# Editing a nanobody against a PqqD family protein

The target, a PqqD family protein from Gammaproteobacteria: MTYINQKRKEVRTIQIEQELMLHDPAVHKVYVLNPTAVCVWDLCDGKHTIEQMVAAVSTQFDNTAQADISEDVQQTLDWFSEYGLLEKKGS

The starting nanobody, numbered sequentially like the target: EVQLQASGGGLVQAGGSLRLSCAASRSLSMFKTMGWYRQAPGKQRELVASISRRGKINYPDSVKGRFAISRDNAENTVYLQMNSLKPEDTAVYYCNTKTAGFGDFWGQGTQVTVSS

The predicted pose of the binder on its target:
């Protein structure tokens, strides 16, 4: 199965300044995202590759080394997956 | 939830050594930075040591040369070796981890007391 980074539809969002608060009603949990994680979350629509996410973050935060950005994007996606915030694909 | 369990504190004489441990409930690869902070009564919490995922280490001058941070990825544990302890090192020591997108996680403190 190909991985797809797509938000679960049930996750609610509230914008507070430069941070985004995610509410997952299924488990009654709230997660606060910093600006990098917000950029990645906005691109979790099932249509963006990790490389495209890295490019978007690089454009928005242009004083950070590319290797660090790639690791940060991957780590952020790993946390989204760990918290169950993304759609699962598979049987 | 992420849990950080700090241990290894205690009472030690000046000049002695102590090793603190911080066991994480997640792989250390999930964190961008791991470290130790301390807080003495009436003082602000201060950084004591940090190690990045890539292995970059920072110490403030007050502990440089005496303290050493390390990690064991297989056991999801971060260590602080404290040598040549001074009474000024007396504080509650806190394990901390930072993520790229979700901020910080903190452990419960462990008391270190250095007698003169």
């Amino acid at each position: 199965m190909t991985y797809i980074n797509q938000k679960r539809k049930e996750v609610r969002t509230i914008q507070i300044e430069q941070e985004l608060m995610l509410h997952d009603p299924a488990v009654h949990k709230v997660y606060v995202l910093n600006p990098t994680a917000v950029c990645v979350w906005d691109l979790c629509d099932g249509k963006h590759t990790i490389e495209q996410m890295v490019a978007a973050v690089s454009t928005q935060f242009d004083n950070t080394a590319q290797a660090d950005i790639s690791e940060d994007v991957q780590q952020t996606l790993d946390w989204f997956s760990e918290y169950g915030l993304l759609e699962k694909k598979g049987s | 939830e992420v849990q950080l369990q700090a241990s290894g504190g205690g009472l030690v004489q000046a000049g002695g050594s102590l090793r603190l441990s911080c066991a994480a409930s997640r792989s250390l690869s999930m964190f961008k930075t791991m470290g130790w902070y301390r807080q003495a009564p009436g003082k602000q919490r201060e950084l004591v040591a940090s190690i990045s995922r890539r292995g970059k280490i920072n110490y403030p001058d007050s502990v440089k040369g005496r303290f050493a941070i390390s990690r064991d990825n297989a056991e999801n544990t971060v260590y602080l070796q404290m040598n040549s302890l001074k009474p000024e090192d007396t504080a509650v020591y806190y394990c901390n981890t930072k993520t790229a997108g979700f901020g910080d996680f903190w452990g419960q403190g462990t008391q270190v007391t250095v007698s003169s």

All structures and outcomes here are computed predictions, not experimental results.

## M30Y

Problem: The binder's CDR1 Met30 packs against target Asp78, Trp79 and Glu82, and its backbone hydrogen-bonds to Gln75 and Trp79. What happens to binding with M30Y?

Solution: Predicted binding falls sharply, and no reliable pose emerges. A rigid ring probably fits this helix surface less well than flexible methionine. The starting nanobody remains the working design.

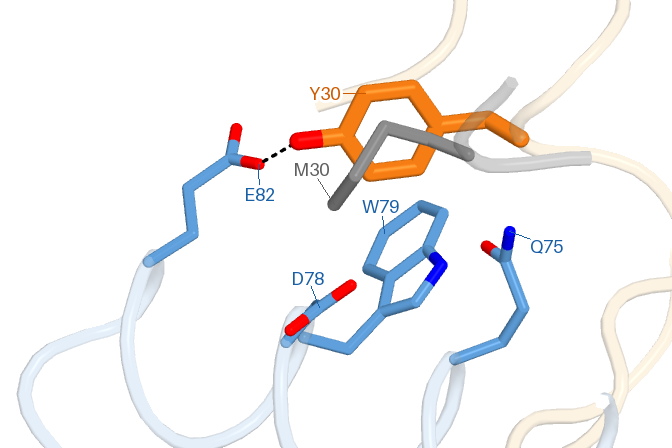
M30Y beside target Gln75, Asp78, Trp79 and Glu82, with the old side chain gray, the new one orange and target residues blue. In every panel, a dashed line is a polar contact in that particular model; only those that persist from model to model count as bonds in the text.

## R26K, R54P, F105W

Problem: Binder Arg26 (CDR1) and Arg54 (CDR2) form salt bridges with target Glu82 and Asp68 respectively, while Phe105 (CDR3) touches target Trp79. Are these edits tolerated without loss of affinity?

Solution: No, predicted affinity drops steeply. The mutant cannot be placed with confidence, and no single edit can be blamed.

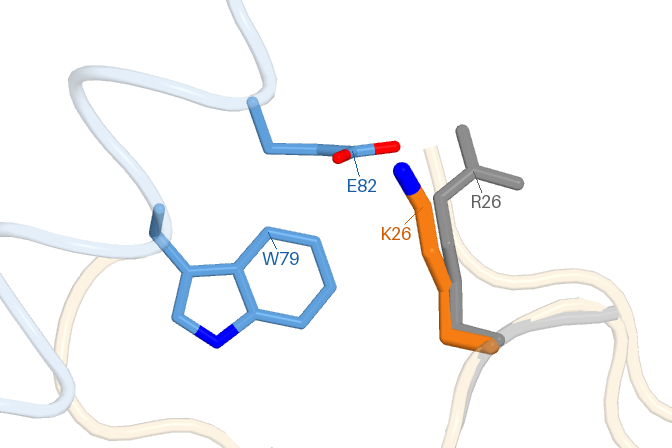
R26K near target Trp79 and Glu82, overlaid on the earlier design's pose.

## M30K, R54K, G101F

Problem: Besides replacing binder Met30 and Arg54, this mutant alters CDR3 Gly101, which makes a backbone-to-backbone hydrogen bond with target Asn34. How does engagement change?

Solution: Modelled engagement weakens greatly, leaving the pose uncertain. Phenylalanine may crowd glycine's space, though the other edits could also contribute.

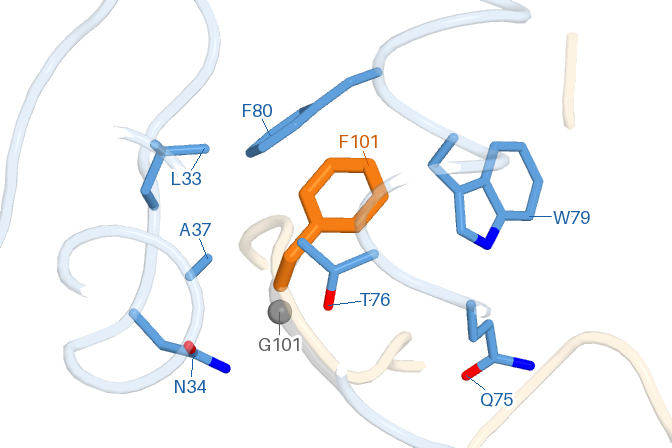
G101F amid target Asn34, Thr76 and Trp79.

## M30L, R53K, G101S

Problem: Binder Met30 and Gly101 change along with CDR2 Arg53, which pairs with target Glu71. What happens to binding?

Solution: Predicted binding decreases greatly, with no dependable pose. Even modest substitutions can be costly together, and their separate effects are unknown.

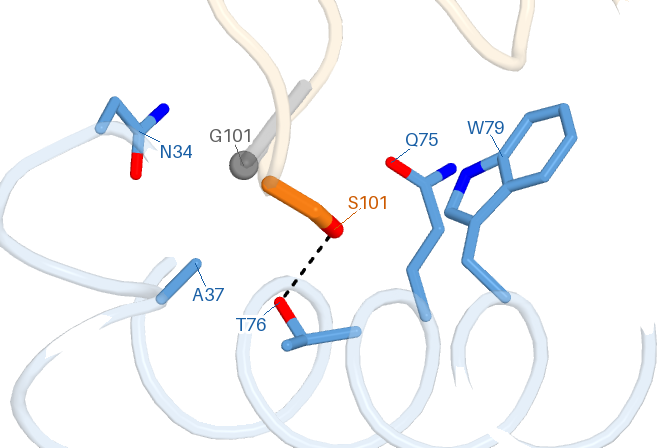
G101S near target Asn34, Thr76 and Trp79.

## M30Q, R54K, I57A

Problem: Binder Met30 lies against the target helix, Arg54 pairs with target Asp68, and CDR2 Ile57 has no lasting contact. Are these edits tolerated?

Solution: No, computed affinity is far lower and the pose unresolved. Polar glutamine may replace methionine's greasy packing poorly, but that effect is not isolated.

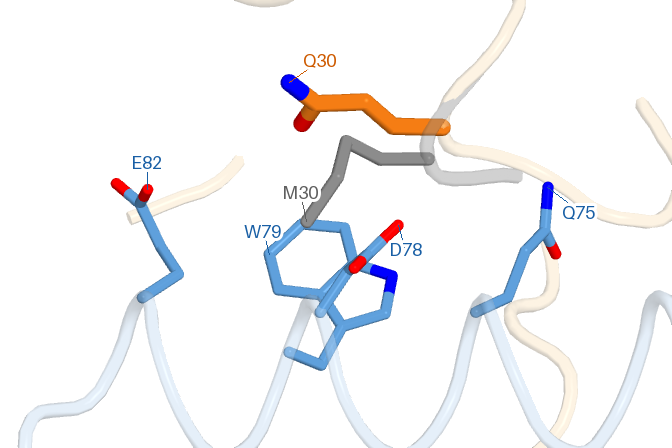
M30Q beside target Asp78, Trp79 and Glu82.

## R53K, R54P

Problem: Binder Arg53 and Arg54 pair with target Glu71 and Asp68 respectively. How would these edits change engagement?

Solution: Predicted engagement weakens. Binder Lys53 keeps the Glu71 salt bridge and Ala100 gains packing on target Gln75, but Pro54 makes no steady contact. Proline's constrained backbone may suit position 54 poorly, although both edits could matter.

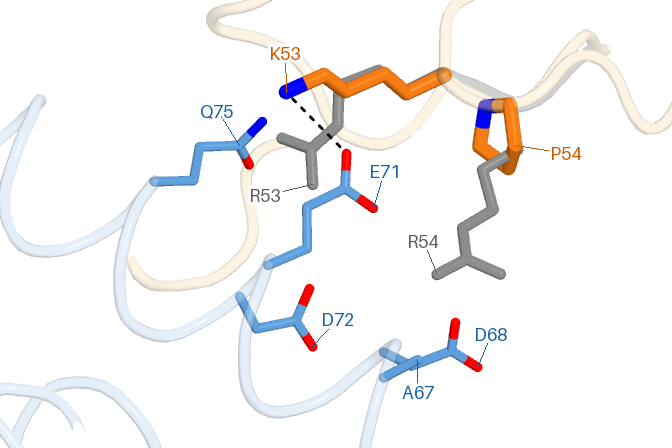
R53K and R54P near target Asp68, Glu71 and Asp72.

## F31M

Problem: Binder Phe31, in CDR1, packs on target Trp79 and hydrogen-bonds through its backbone to Gln75. What happens to binding with F31M?

Solution: Predicted binding decreases. Met31 keeps the hydrogen bond but loses the packing. Binder Ser29 and Phe105 also lose contacts, while Glu1 and Ala100 gain some. The aromatic ring probably helps seat the loop against tryptophan.

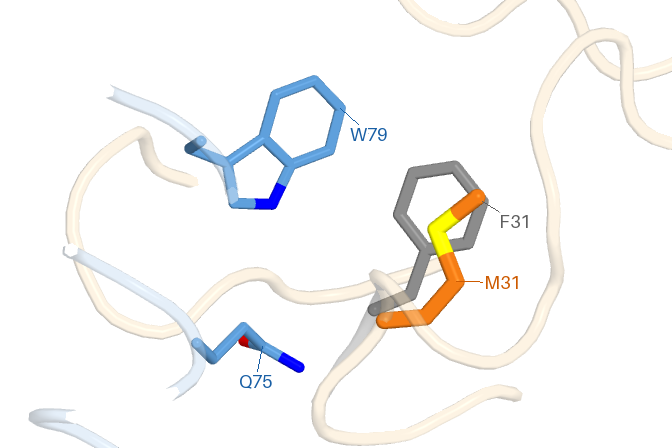
F31M beside target Gln75 and Trp79.

## F31L, R54Y, A100S

Problem: Binder Phe31 and Arg54 change together with CDR3 Ala100, which touches target Asp72 and makes backbone hydrogen bonds to Asn34 and Gln75. Is the combination tolerated?

Solution: No, predicted affinity falls heavily, and no convincing pose remains. Losing the ring at position 31 is one plausible contributor.

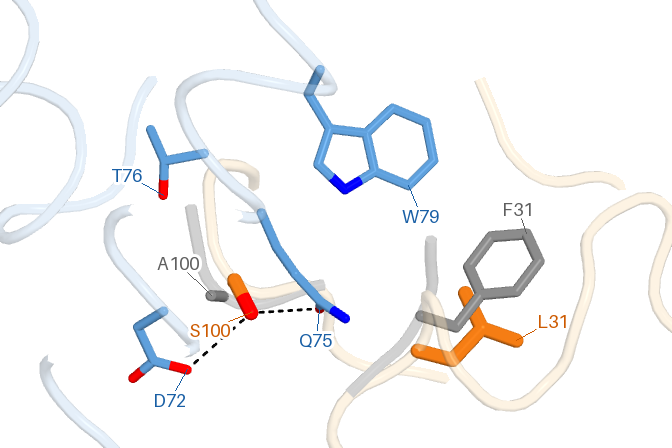
A100S and F31L near target Asp72, Gln75 and Trp79.

## R26H, G101A

Problem: Binder Arg26 packs and pairs with target Glu82, while Gly101 bonds to the backbone of target Asn34. How would these edits change engagement?

Solution: Modelled engagement strengthens, and this mutant becomes the working design. His26 hydrogen-bonds to Glu82 and packs on it and target Trp79. Ala101 keeps its backbone bond and adds packing on target Thr76 and Trp79, suggesting that a methyl group fills a small gap. Binder Arg53 and Thr99 gain hydrogen bonds, while Phe105 leaves Trp79. Neither edit can take sole credit.

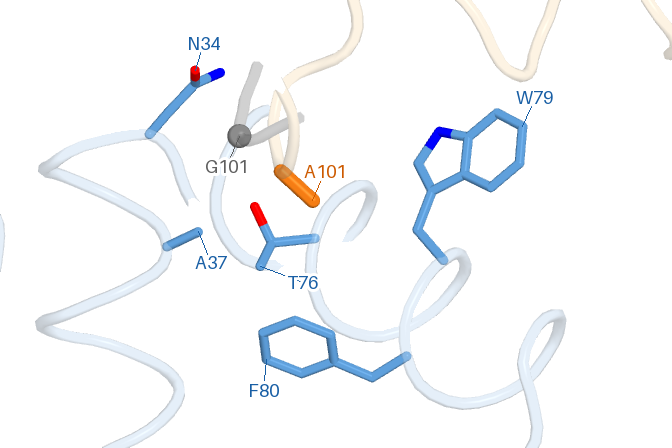
G101A among target Asn34, Thr76 and Trp79.

## R53P

Problem: Binder Arg53 now forms salt bridges with target Glu71 and Asp72 and hydrogen-bonds to Gln75. What happens to binding with R53P?

Solution: Predicted binding stays about the same, so the edit is not kept. Pro53 has no steady contact and binder Lys32 loses packing on Asp72, but binder Arg54 gains a salt bridge with target Asp68. That may compensate, or Arg53's contacts may be worth little, as exposed charge pairs often are.

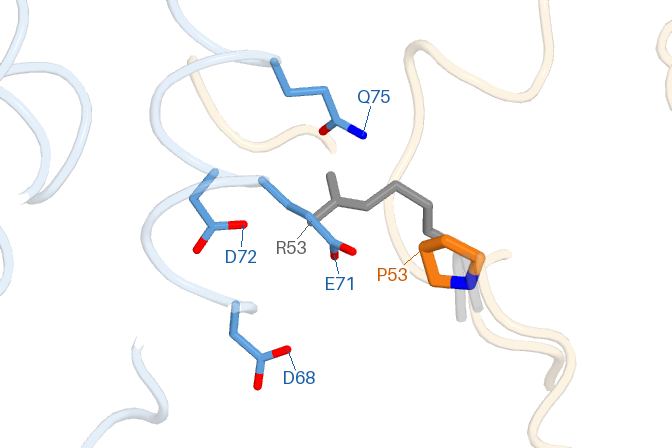
R53P near target Asp68, Glu71, Asp72 and Gln75.

## T99G

Problem: Binder Thr99, in CDR3, packs on target Trp79 and makes a backbone hydrogen bond to Asn34. Is T99G tolerated?

Solution: No, computed affinity drops sharply and the pose becomes unreliable. Glycine probably both removes packing and loosens the loop.

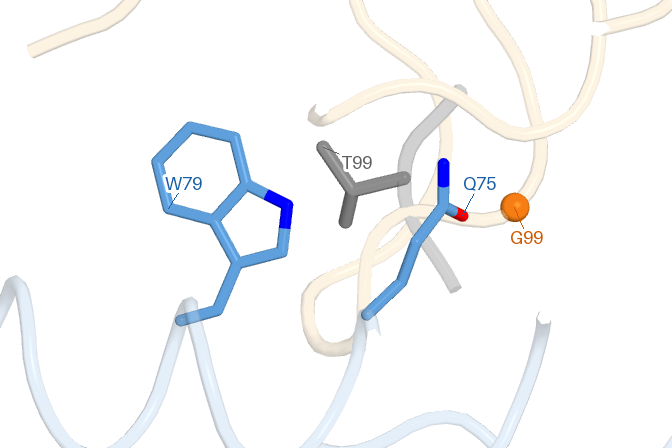
T99G near target Gln75 and Trp79.

## S29D, F102H

Problem: The backbone of binder Ser29 (CDR1) bonds to target Gln75, and binder Phe102 (CDR3) packs among target Tyr31, Leu33, Trp79 and Tyr83. How would these edits change engagement?

Solution: Predicted engagement is far weaker, without a trustworthy pose. Aspartate may be repelled by the acidic helix, histidine may be too polar for the hydrophobic cluster, or both.

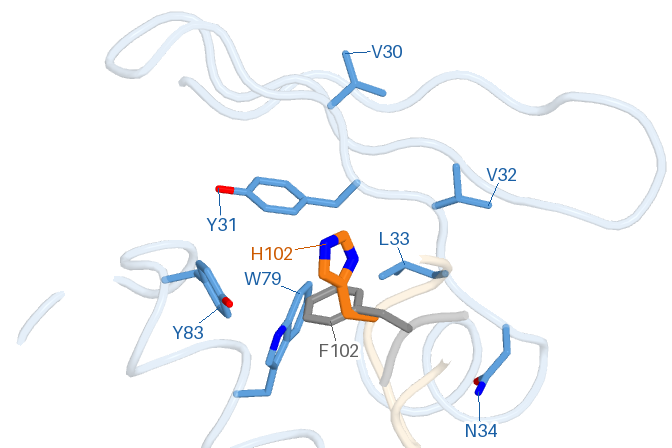
F102H among target Tyr31, Leu33, Trp79 and Tyr83.

## H26V, M30N, F102L

Problem: Binder His26, Met30 and Phe102 all touch target Trp79, and His26 also hydrogen-bonds to Glu82. What happens to binding when all three change?

Solution: Predicted binding decreases greatly, and placement is uncertain. Smaller side chains may together leave Trp79 poorly covered.

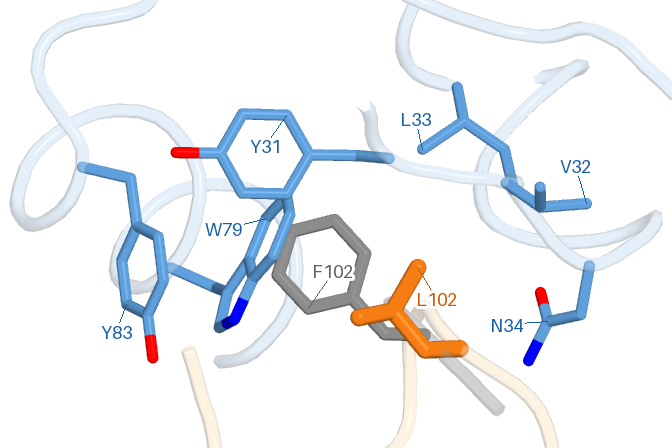
F102L among target Tyr31, Leu33, Trp79 and Tyr83.

## K98E

Problem: Binder Lys98, in CDR3, makes no steady contact with the target. Is this charge reversal tolerated?

Solution: Yes, and predicted affinity even improves, so K98E joins the working design. Glu98 also stays clear of the target, while binder Arg53 gains a hydrogen bond to the backbone of target Asp68. Direct contacts at position 98 do not explain the gain, which may come from loop shape.

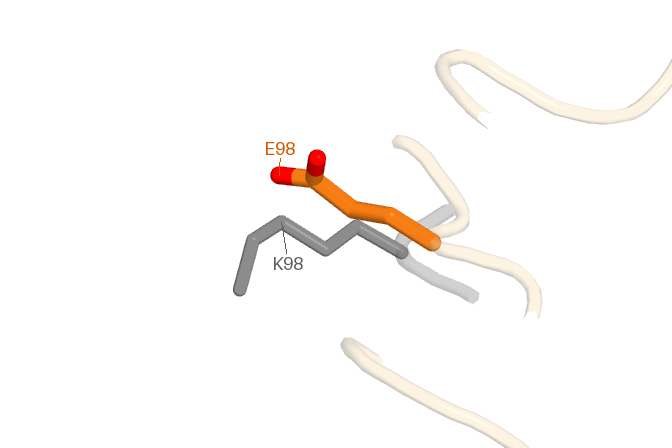
K98E, with no target residue close enough to draw.

## R53K, R54H, F102V

Problem: Binder Arg53 and Arg54 engage the target's acidic Asp68, Glu71 and Asp72 between them, and Phe102 sits in its hydrophobic cluster. How would these edits change engagement?

Solution: Modelled engagement weakens drastically, with no clear pose. Valine may be too small for the cluster, though the CDR2 edits cloud the inference.

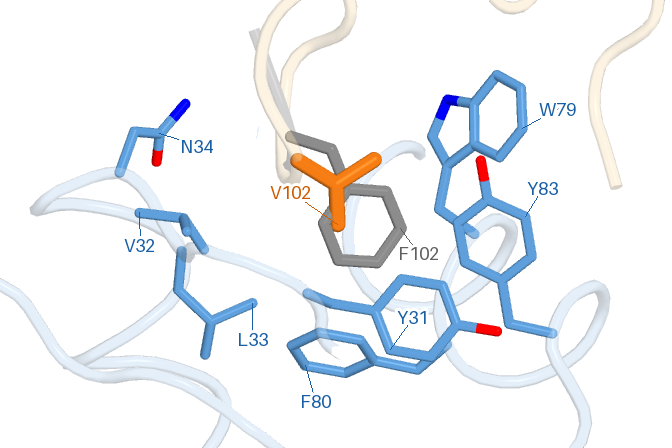
F102V among target Tyr31, Leu33, Trp79 and Tyr83.

## F31L

Problem: Binder Phe31 still packs on target Trp79 and bonds through its backbone to Gln75. What happens to binding with F31L alone?

Solution: Predicted binding falls steeply. Leu31 touches Trp79 but loses the hydrogen bond. Binder Arg53 loses its bond to target Asp68's backbone, while Glu1 gains one to target Tyr83. Taken with F31M, this suggests that ring shape matters beyond hydrophobicity.

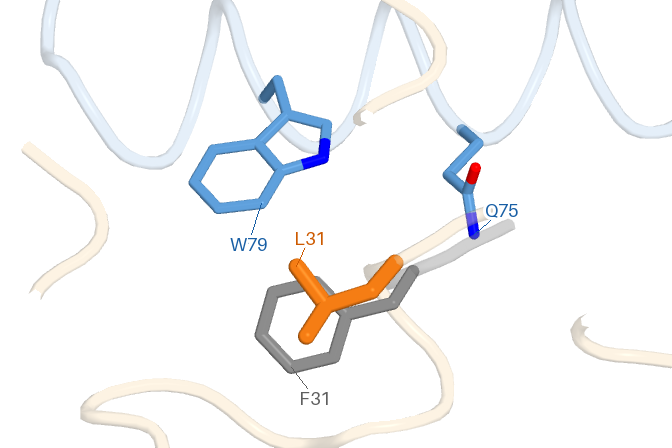
F31L beside target Gln75 and Trp79.

## R54Y, A101I, G103P

Problem: Binder Arg54 pairs with target Asp68 and Glu71, Ala101 fits against target Thr76 and Trp79, and CDR3 Gly103 only grazes target Asn34. Are these edits tolerated?

Solution: No, predicted affinity is much lower and the pose doubtful. Isoleucine may overfill alanine's space, but the edits cannot be separated.

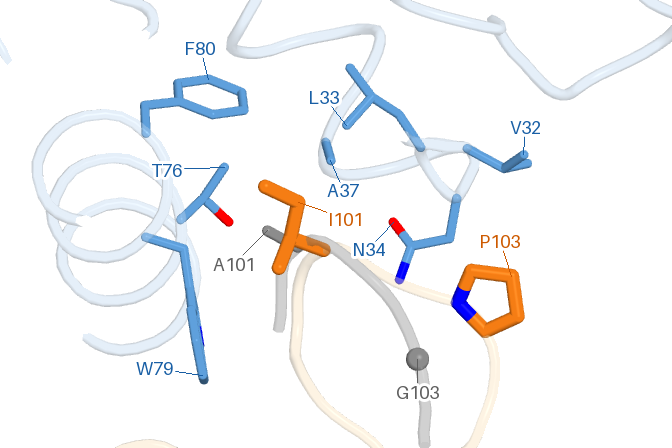
A101I and G103P near target Val32, Asn34, Thr76 and Trp79.

## H26R, R54H, G103P

Problem: Binder His26 contacts target Trp79 and Glu82, Arg54 pairs with target Asp68 and Glu71, and Gly103 skims target Asn34. How would these edits change engagement?

Solution: Predicted engagement strengthens, and all three enter the working design. Arg26 packs on Trp79 and restores the Glu82 salt bridge, His54 hydrogen-bonds to Glu71, and Pro103 packs on target Val32. Binder Phe102 gains a backbone bond to Asn34 as Ala100 loses one, and some packing on target Gln75 and Phe80 disappears. Proline may steady CDR3, though its share is unknown. R54H and G103P evidently need not be harmful, despite their earlier company.

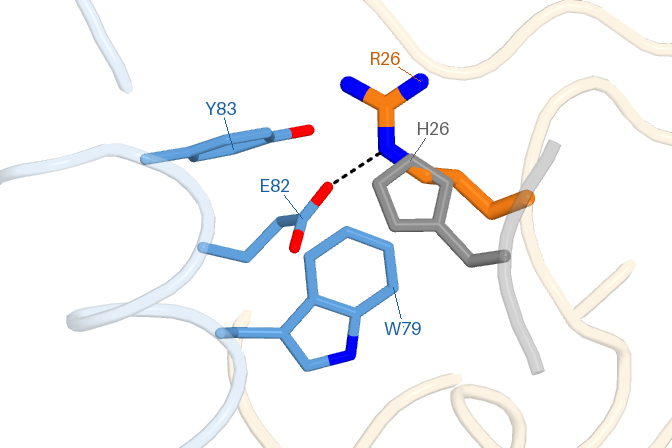
H26R beside target Trp79, Glu82 and Tyr83.

## R26H, R53P, T99M

Problem: Binder Arg26 pairs with target Glu82, Arg53 engages target Glu71, Asp72 and Gln75, and Thr99 contacts target Asn34 and Trp79. What happens to binding with these edits?

Solution: Predicted binding increases, making this the working design. His26 again packs on Trp79 and hydrogen-bonds to Glu82, Pro53 makes no steady contact, and binder Ala100 regains its Asn34 bond. Met99 keeps threonine's contacts and may cover Trp79 better, although no mutant isolates it.

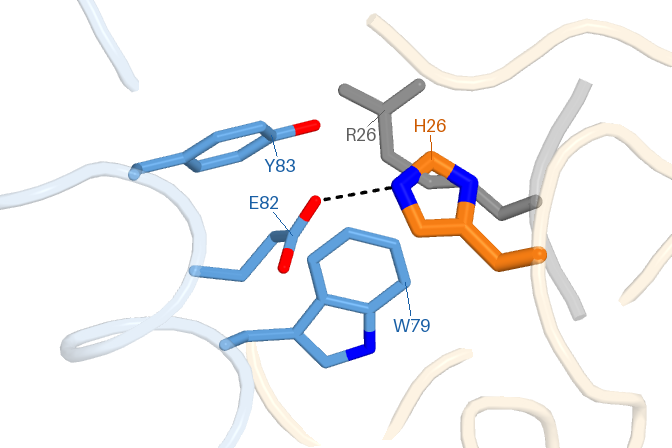
R26H beside target Trp79, Glu82 and Tyr83.

## What the predictions favor

The last mutant is the best overall, with a confidently modelled interface and far better predicted binding than the start. It carries R26H, R53P, R54H, K98E, T99M, G101A and G103P.

Its sequence: EVQLQASGGGLVQAGGSLRLSCAASHSLSMFKTMGWYRQAPGKQRELVASISPHGKINYPDSVKGRFAISRDNAENTVYLQMNSLKPEDTAVYYCNTEMAAFPDFWGQGTQVTVSS

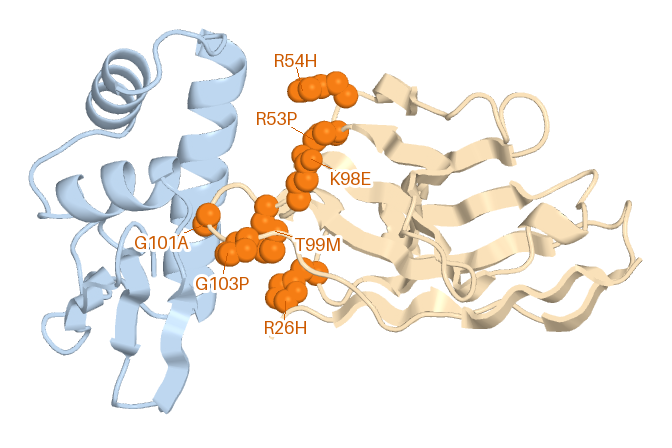
The final complex, with the target pale blue, the binder pale orange and side chains that differ from the start as orange spheres.

The predictions favor surrounding target Trp79 with close packing. On the binder, that means an aromatic ring at position 31, methionine at 30, a side chain such as methionine at 99, and histidine or arginine at 26, which also reaches target Glu82. Binder Phe102 occupies the target's Tyr31, Leu33 and Tyr83 cluster. Every replacement of Met30 or Phe102 fares far worse in the models, though mostly alongside other edits.

Backbone hydrogen bonds hold CDR1 to target Gln75 and CDR3 to target Asn34. The favored CDR3 has a small alanine at 101, proline at 103 against target Val32, and glutamate at 98 outside the interface. At the target's acidic edge, binder Lys32 pairs with Asp72 and His54 bonds to Glu71, while Arg53's salt bridges appear dispensable.

The predictions argue against tyrosine at binder position 30, leucine or methionine at 31, and glycine at 99. Less directly, they also discourage bulk at 101 and smaller or polar side chains at 102.